Student: The target is a bulb-type lectin domain-containing protein from Pseudomonadota. Where does our antibody Fv sit on it?

Target: MGYDVHITRKENWFDKCGPAIALDEWKALTQSDPHMRLDGYASAVVGDGHVLRIDSAGLAVWTAYTGGGGSDCNAWFDFRQGNVVVKNPDGEILRKMWQLAQLLEAKVQGDECEVYGADGHVIL

Starting design: VH: QVQLQQSAAELARPGASVKMSCKASGYELTNYRIHWIKQRPGQGLEWIGYIQFDSGFAEYNQKFRDKTTLTADKSSSTAYMQLSSLTSEDSAVYYCAREEKEHLSFDYWGQGTLVTVSA VL: QAVVTQESALTTSPGETVTLTCRSSTGVNLGGHDVNWVQEKPDHLFTGLIGGTSNRVPGVPARFSGSLIGDKAALTITGAQTEDEAIYFCALDAIRVIVFGGGTKLTVL

The predicted pose of the binder on its target:
Amino acid sequence: MGYDVHITRKENWFDKCGPAIALDEWKALTQSDPHMRLDGYASAVVGDGHVLRIDSAGLAVWTAYTGGGGSDCNAWFDFRQGNVVVKNPDGEILRKMWQLAQLLEAKVQGDECEVYGADGHVIL
Amino acid sequence: QVQLQQSAAELARPGASVKMSCKASGYELTNYRIHWIKQRPGQGLEWIGYIQFDSGFAEYNQKFRDKTTLTADKSSSTAYMQLSSLTSEDSAVYYCAREEKEHLSFDYWGQGTLVTVSA
Amino acid sequence: QAVVTQESALTTSPGETVTLTCRSSTGVNLGGHDVNWVQEKPDHLFTGLIGGTSNRVPGVPARFSGSLIGDKAALTITGAQTEDEAIYFCALDAIRVIVFGGGTKLTVL
Repeated sequence: MGYDVHITRKENWFDKCGPAIALDEWKALTQSDPHMRLDGYASAVVGDGHVLRIDSAGLAVWTAYTGGGGSDCNAWFDFRQGNVVVKNPDGEILRKMWQLAQLLEAKVQGDECEVYGADGHVIL
Repeated sequence: QVQLQQSAAELARPGASVKMSCKASGYELTNYRIHWIKQRPGQGLEWIGYIQFDSGFAEYNQKFRDKTTLTADKSSSTAYMQLSSLTSEDSAVYYCAREEKEHLSFDYWGQGTLVTVSA
Repeated sequence: QAVVTQESALTTSPGETVTLTCRSSTGVNLGGHDVNWVQEKPDHLFTGLIGGTSNRVPGVPARFSGSLIGDKAALTITGAQTEDEAIYFCALDAIRVIVFGGGTKLTVL
């Protein structure tokens, strides 16, 4: 639940047609960034020592994120259907999304089609 | 009176498909996500997925991705869920619920649609 | 799969303060946007109480509040009333999935 923001090449992030970011492009970008960790999954240790794992090809963590303040805050970048999506990003994450979008020749677009600029503020 | 009105109960055979509806009355579903939730007796609640009404974008719980298809019709303010390849495990009550973005809540729920799969 | 754990049943009395808890087995902390509370009354009547861990849905009585207590989300009813007898579900918004707890049956005697 909440508000998603998308790194997308499409006119609108939800368009069924239009240019997509390839998974291999996203993987290469995350691996070239020293502050990105490409996990391909999310995991947690549960109460009896078992590890819970949610697989998502192209799931990455921005390891330099500072805005959460707690040890359990994560900046998760999730590859979905030719876009990269972050749930409920703050201004710090929105600025990172814009930087990645430039490298992907893409834009940063919210659920309601607003476009974010370099400073993490809406420009459209 | 604002309501999410769900379609009538379904009785189906294994292997068939059913399509149920969730219609808003008294307002439009603009800027809302409509979630679908399964309740089996004694099994609690399972989240199926949502549809973003304006865009038609759907996100699914991976458990239900091959079982369900979510669609929306803006002109009738109606969301739909289709269940395919029915088995006895699909016998349940299915709810639609509206996600309101200002409070990040499931504010309104439909009354449920009972699906019974019987040989 | 993530598992969300709630008390199966609690009993309180009119006027008492009662707290229902919701704990994730994922090890992911429950942030301000991650937990919902939903009430089920007889005949499958569902209503939303709390979203985003602490945001009260408009029209919900002020006696209901949501919070974090340690590694748990909490629904607190301050001054419980007889009409609060219901089943209360929490829902955790995890990555790509929403996970419901098993529900707490609250009895008000």

Tutor: It covers the N-terminus of the sequence shown, plus nearby strands and loops. All structures and binding changes here come from computational prediction, not measurement. Numbering is sequential along each chain; HC and LC mark the antibody's heavy and light chains.

Student: What does HC Lys101→Pro/LC Gly27→Trp do?

Tutor: The lysine grazes target Tyr3, Asp111 and Glu112; the glycine has no stable contact. Predicted affinity falls, and without a reliable pose, the cause is unclear.

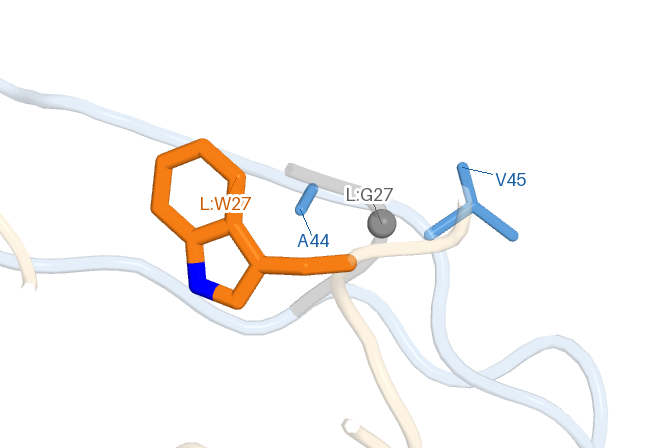
LC Gly27→Trp overlaid on the earlier pose near target Ala44 and Val45, with old residue gray, new orange and target blue. Here and below, any dashes link polar atoms that lie close in one sampled model; only those that persist from model to model count as bonds in the text.

Student: And HC Gln52→Met/LC Asn29→Gly?

Tutor: The glutamine rests on target Trp13 and hydrogen-bonds to the Asp111 backbone; the asparagine brushes target Asp72. Predicted affinity rises, and both mutations stay. Methionine keeps the Trp13 contact without the bond, while glycine has no steady partner. These contacts don't explain the gain.

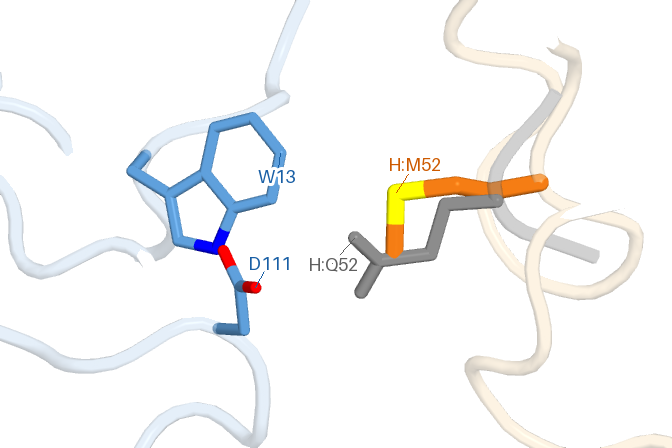
HC Gln52→Met beside target Trp13 and Asp111.

Student: What about HC Phe57→Tyr/HC Leu104→Arg?

Tutor: The phenylalanine lies against target Trp13, and the leucine skims Met1 and Gly2. The pair is predicted to be helpful, giving the best design so far. In a shifted pose, tyrosine contacts target Trp13, Phe14 and Gln81, hydrogen-bonding to the last, while arginine meets Gly2. The added hydroxyl may suit this aromatic patch's polar edge, though either mutation could be responsible.

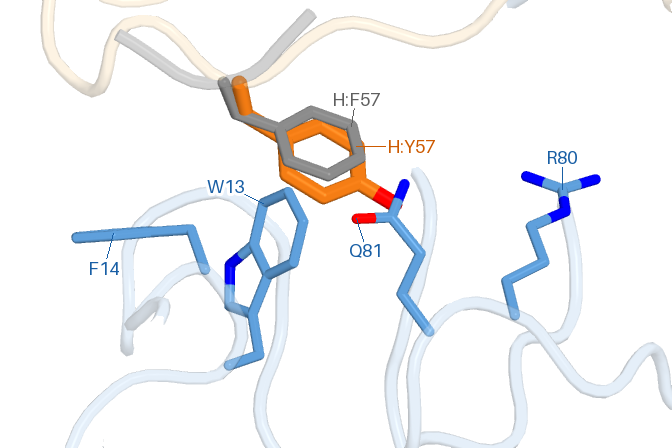
HC Phe57→Tyr with target Trp13, Phe14, Arg80 and Gln81.

Student: How does HC Tyr57→Ile/LC Val97→Ile fare?

Tutor: The tyrosine holds that patch, and the valine touches target Ile54. Predicted affinity falls sharply, with no trustworthy pose. Losing the ring is a plausible cause, but it isn't isolated.

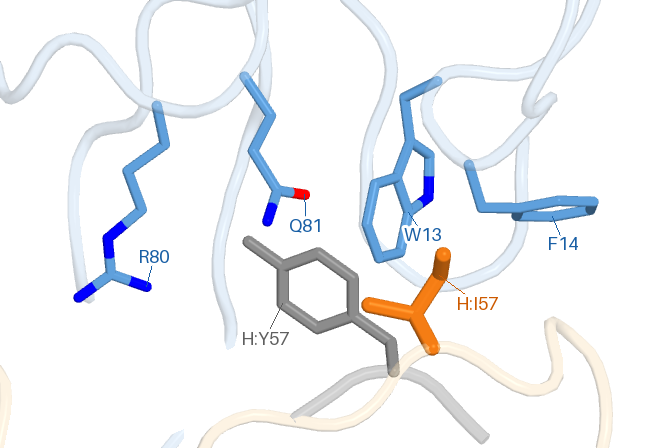
HC Tyr57→Ile with target Trp13, Phe14, Arg80 and Gln81.

Student: And LC Ile95→Pro/LC Ile98→Thr?

Tutor: LC Ile95 contacts target Trp76 and makes a backbone hydrogen bond to Arg80; LC Ile98 touches target Met1. This variant is predicted to be very harmful. Proline keeps both contacts, but threonine leaves Met1, and the shifted pose separates HC Tyr57 from target Gln81. Lost hydrophobic packing around Met1 may contribute.

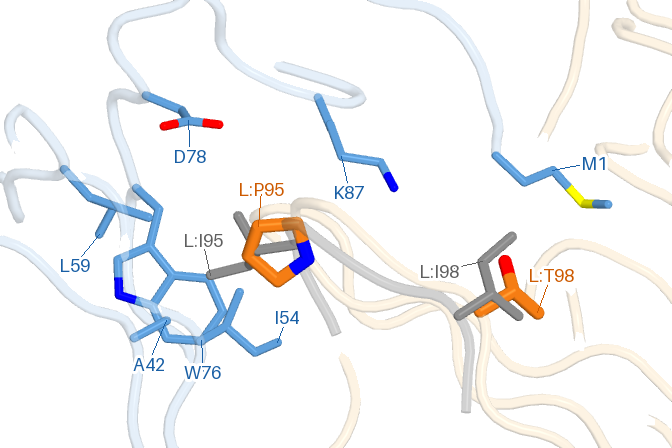
LC Ile95→Pro/LC Ile98→Thr with target residues including Met1 and Trp76.

Student: What happens with LC Leu30→Thr?

Tutor: The leucine has no persistent target contact. Predicted affinity is about level, so leucine stays. Threonine finds no partner either, which probably explains the indifference.

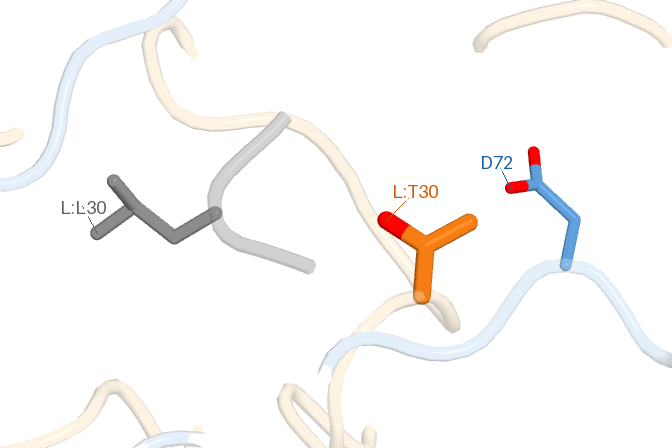
LC Leu30→Thr near target Asp72, with the old binder overlaid on the new pose.

Student: And HC Ala58→Glu?

Tutor: The alanine just reaches target Gln81. The mutation is predicted to be harmless, but isn't kept. The pose shifts, adding a backbone hydrogen bond to Gln81 and parting LC Val97 from target Ile54, perhaps an even trade.

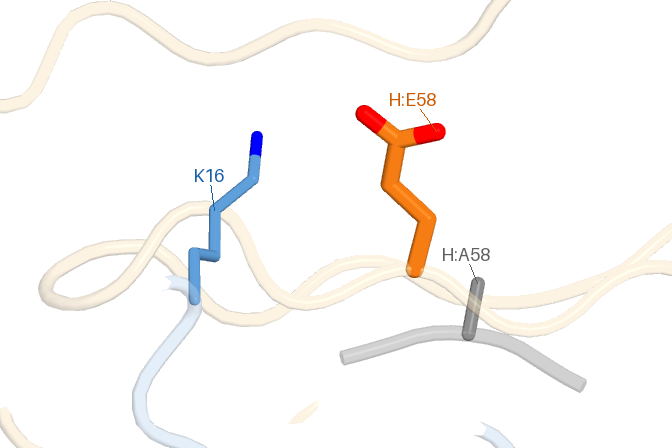
HC Ala58→Glu near target Lys16.

Student: What about HC Arg33→Tyr/HC Lys101→Tyr?

Tutor: The arginine forms salt bridges with target Asp4 and Asp111 and hydrogen-bonds to the Gly2 backbone; the lysine grazes Tyr3. Predicted affinity falls steeply, and no dependable pose emerges. Neutral tyrosine cannot replace those salt bridges, making arginine's loss the likelier cause.

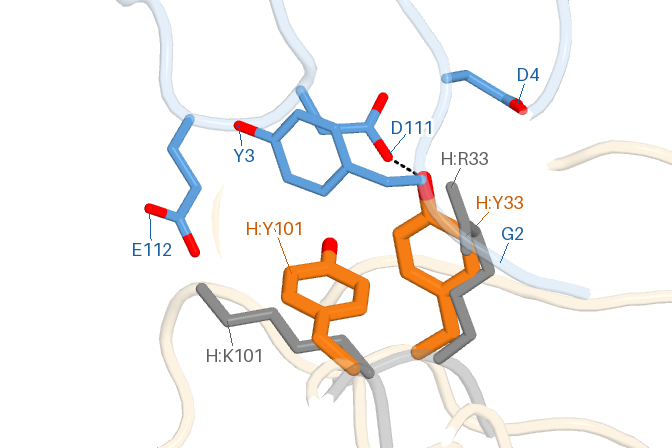
HC Arg33→Tyr/HC Lys101→Tyr with target Gly2, Tyr3, Asp4, Asp111 and Glu112.

Student: And HC Glu59→His/LC Asn36→Trp?

Tutor: The glutamate hydrogen-bonds to target Gln81, and the asparagine sits against Met1. Together these mutations are predicted to be very harmful, leaving the pose uncertain. Tryptophan might crowd Met1, though histidine could also be responsible.

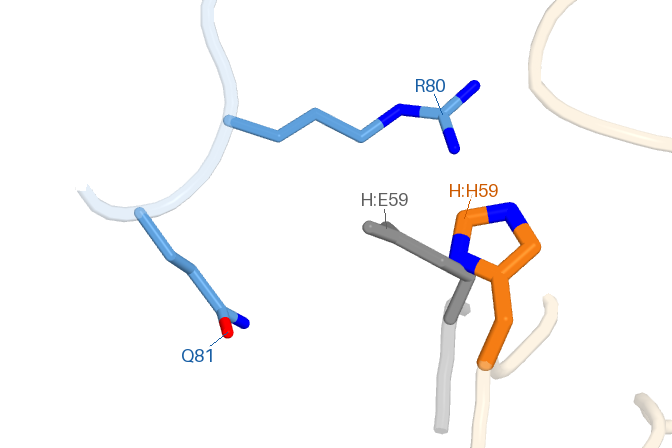
HC Glu59→His beside target Arg80 and Gln81.

Student: What does HC Phe106→Leu/LC Gly31→Met do?

Tutor: The phenylalanine contacts target Met1; the glycine brushes Asp72 and Cys73. Predicted affinity hardly moves, and neither is kept. Leucine still meets Met1, suggesting a ring is unnecessary there, while the new methionine only skims target Ala44 and Asp72.

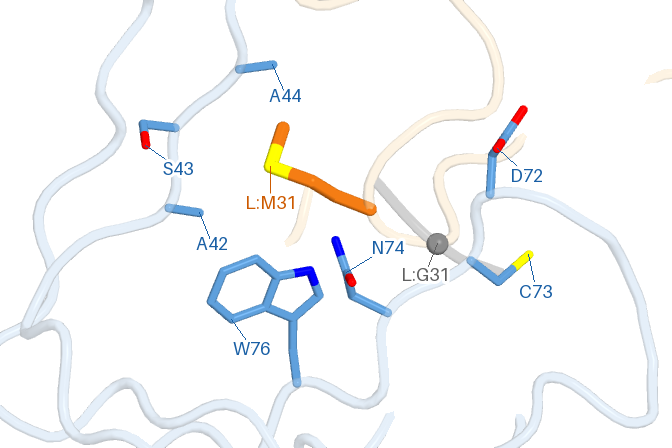
LC Gly31→Met with target residues including Ala44, Asp72 and Cys73.

Student: And LC Asp93→Phe?

Tutor: The aspartate hydrogen-bonds to the target's Met1 backbone and pairs with its Lys87. Predicted affinity falls a long way. Phenylalanine rests on target Gly2 instead, and as the pose shifts, HC Arg33 and HC Glu99 lose their bonds to that glycine. A bulky nonpolar ring apparently disrupts this polar network, despite new contacts elsewhere.

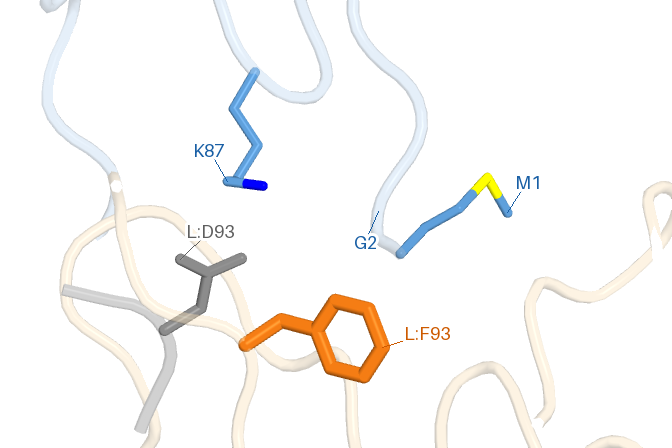
LC Asp93→Phe with target Met1, Gly2 and Lys87.

Student: How about HC Glu99→Gly?

Tutor: The glutamate lies against target Met1 and hydrogen-bonds to the Gly2 backbone. Its replacement is predicted to be very harmful, with no reliable pose. Glycine probably forfeits that grip and may loosen the loop.

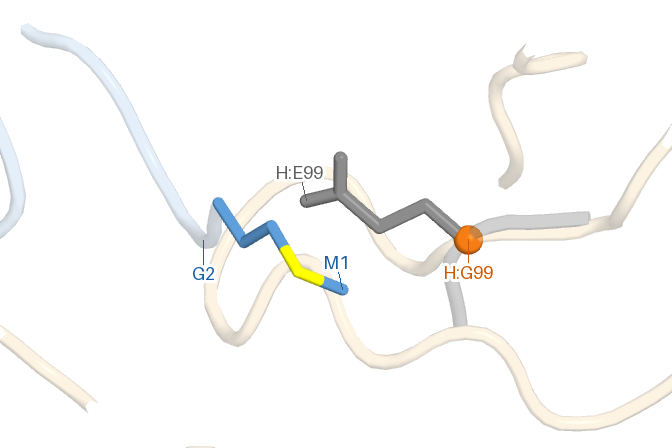
HC Glu99→Gly overlaid on the earlier pose, with target Met1 and Gly2.

Student: And HC Tyr57→Val/LC Gly31→Asn?

Tutor: The tyrosine engages target Trp13, Phe14 and Gln81; the glycine lightly touches Asp72 and Cys73. Predicted affinity falls sharply. In a shifted pose, valine keeps both aromatic neighbours but loses Gln81, while asparagine meets Asp72. This again suggests tyrosine's reach and hydroxyl matter, though both its replacements come with another mutation.

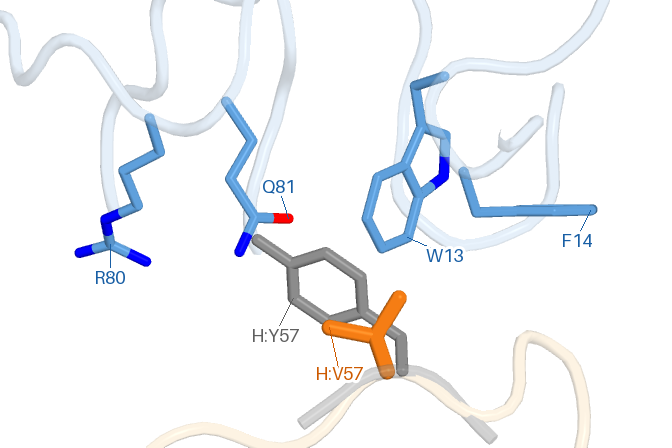
HC Tyr57→Val with target Trp13, Phe14, Arg80 and Gln81.

Student: What about LC Ala94→Phe?

Tutor: The alanine makes no lasting target contact. Predicted affinity rises greatly, and the mutation is kept. Phenylalanine settles against target Ala42, Ser43, Ala44, Leu52 and Ile54, probably burying a largely hydrophobic surface beyond alanine's reach. The pose also shifts: LC Ser25 pairs backbone to backbone with target Val45, and LC Arg23 meets target Gly47.

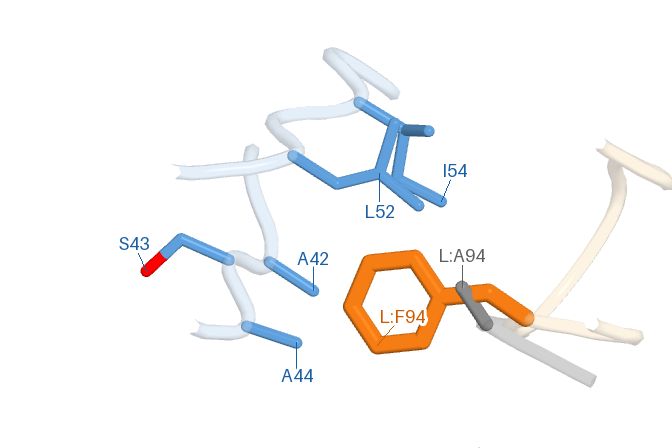
LC Ala94→Phe with target Ala42, Ser43, Ala44, Leu52 and Ile54.

Student: And HC Met52→Val?

Tutor: The methionine leans on target Trp13. The swap is predicted to be harmless, but isn't adopted. Valine only grazes Trp13, so close packing from this position seems dispensable.

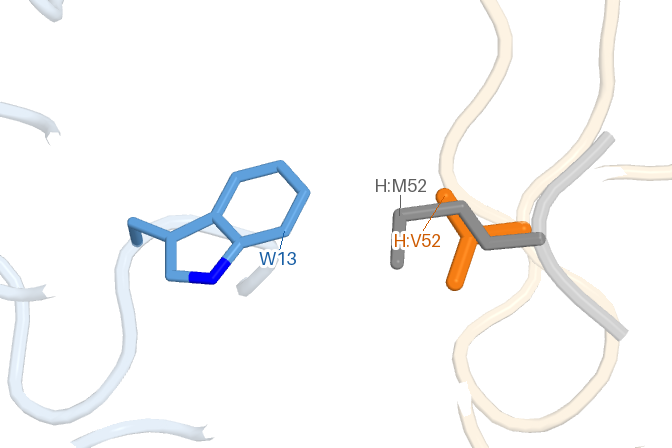
HC Met52→Val beside target Trp13.

Student: Which design is best overall?

Tutor: The one carrying HC Gln52→Met/HC Phe57→Tyr/HC Leu104→Arg/LC Asn29→Gly/LC Ala94→Phe. Its predicted affinity is far above the starting design's, and its interface is confidently modelled.

Final design: VH: QVQLQQSAAELARPGASVKMSCKASGYELTNYRIHWIKQRPGQGLEWIGYIMFDSGYAEYNQKFRDKTTLTADKSSSTAYMQLSSLTSEDSAVYYCAREEKEHRSFDYWGQGTLVTVSA VL: QAVVTQESALTTSPGETVTLTCRSSTGVGLGGHDVNWVQEKPDHLFTGLIGGTSNRVPGVPARFSGSLIGDKAALTITGAQTEDEAIYFCALDFIRVIVFGGGTKLTVL

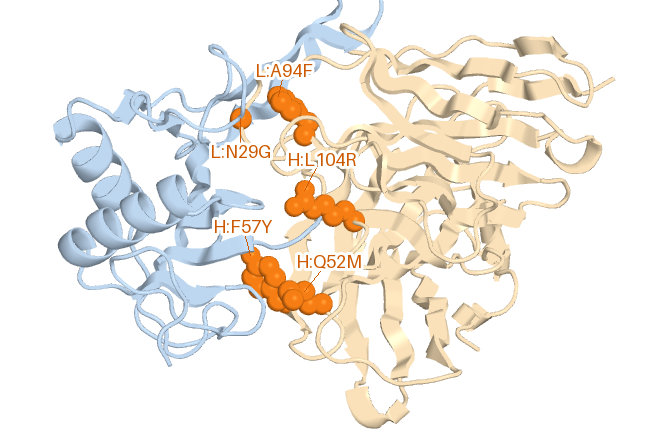
The final complex, with target pale blue, binder pale orange and mutated side chains as orange spheres.

Student: So what does this target want from a binder?

Tutor: The predictions favor a charged network around its N-terminus: HC Arg33 for target Asp4 and Asp111, HC Glu99 for the target's Gly2 backbone, and LC Asp93 for target Met1 and Lys87. They also favor hydrophobic neighbours for Met1, with isoleucine at LC 98 and phenylalanine or leucine at HC 106.

The clearest single gain is phenylalanine at LC 94, covering the target's hydrophobic strand surface. Tyrosine at HC 57 appears to suit target Trp13, Phe14 and Gln81, while HC 52, HC 58 and LC 30 tolerate the substitutions tried. Avoid stripping the acids from HC 99 and LC 93. Less certainly, since the evidence comes from paired mutations, avoid losing HC Arg33, putting branched aliphatic residues at HC 57, or adding bulk at LC 36.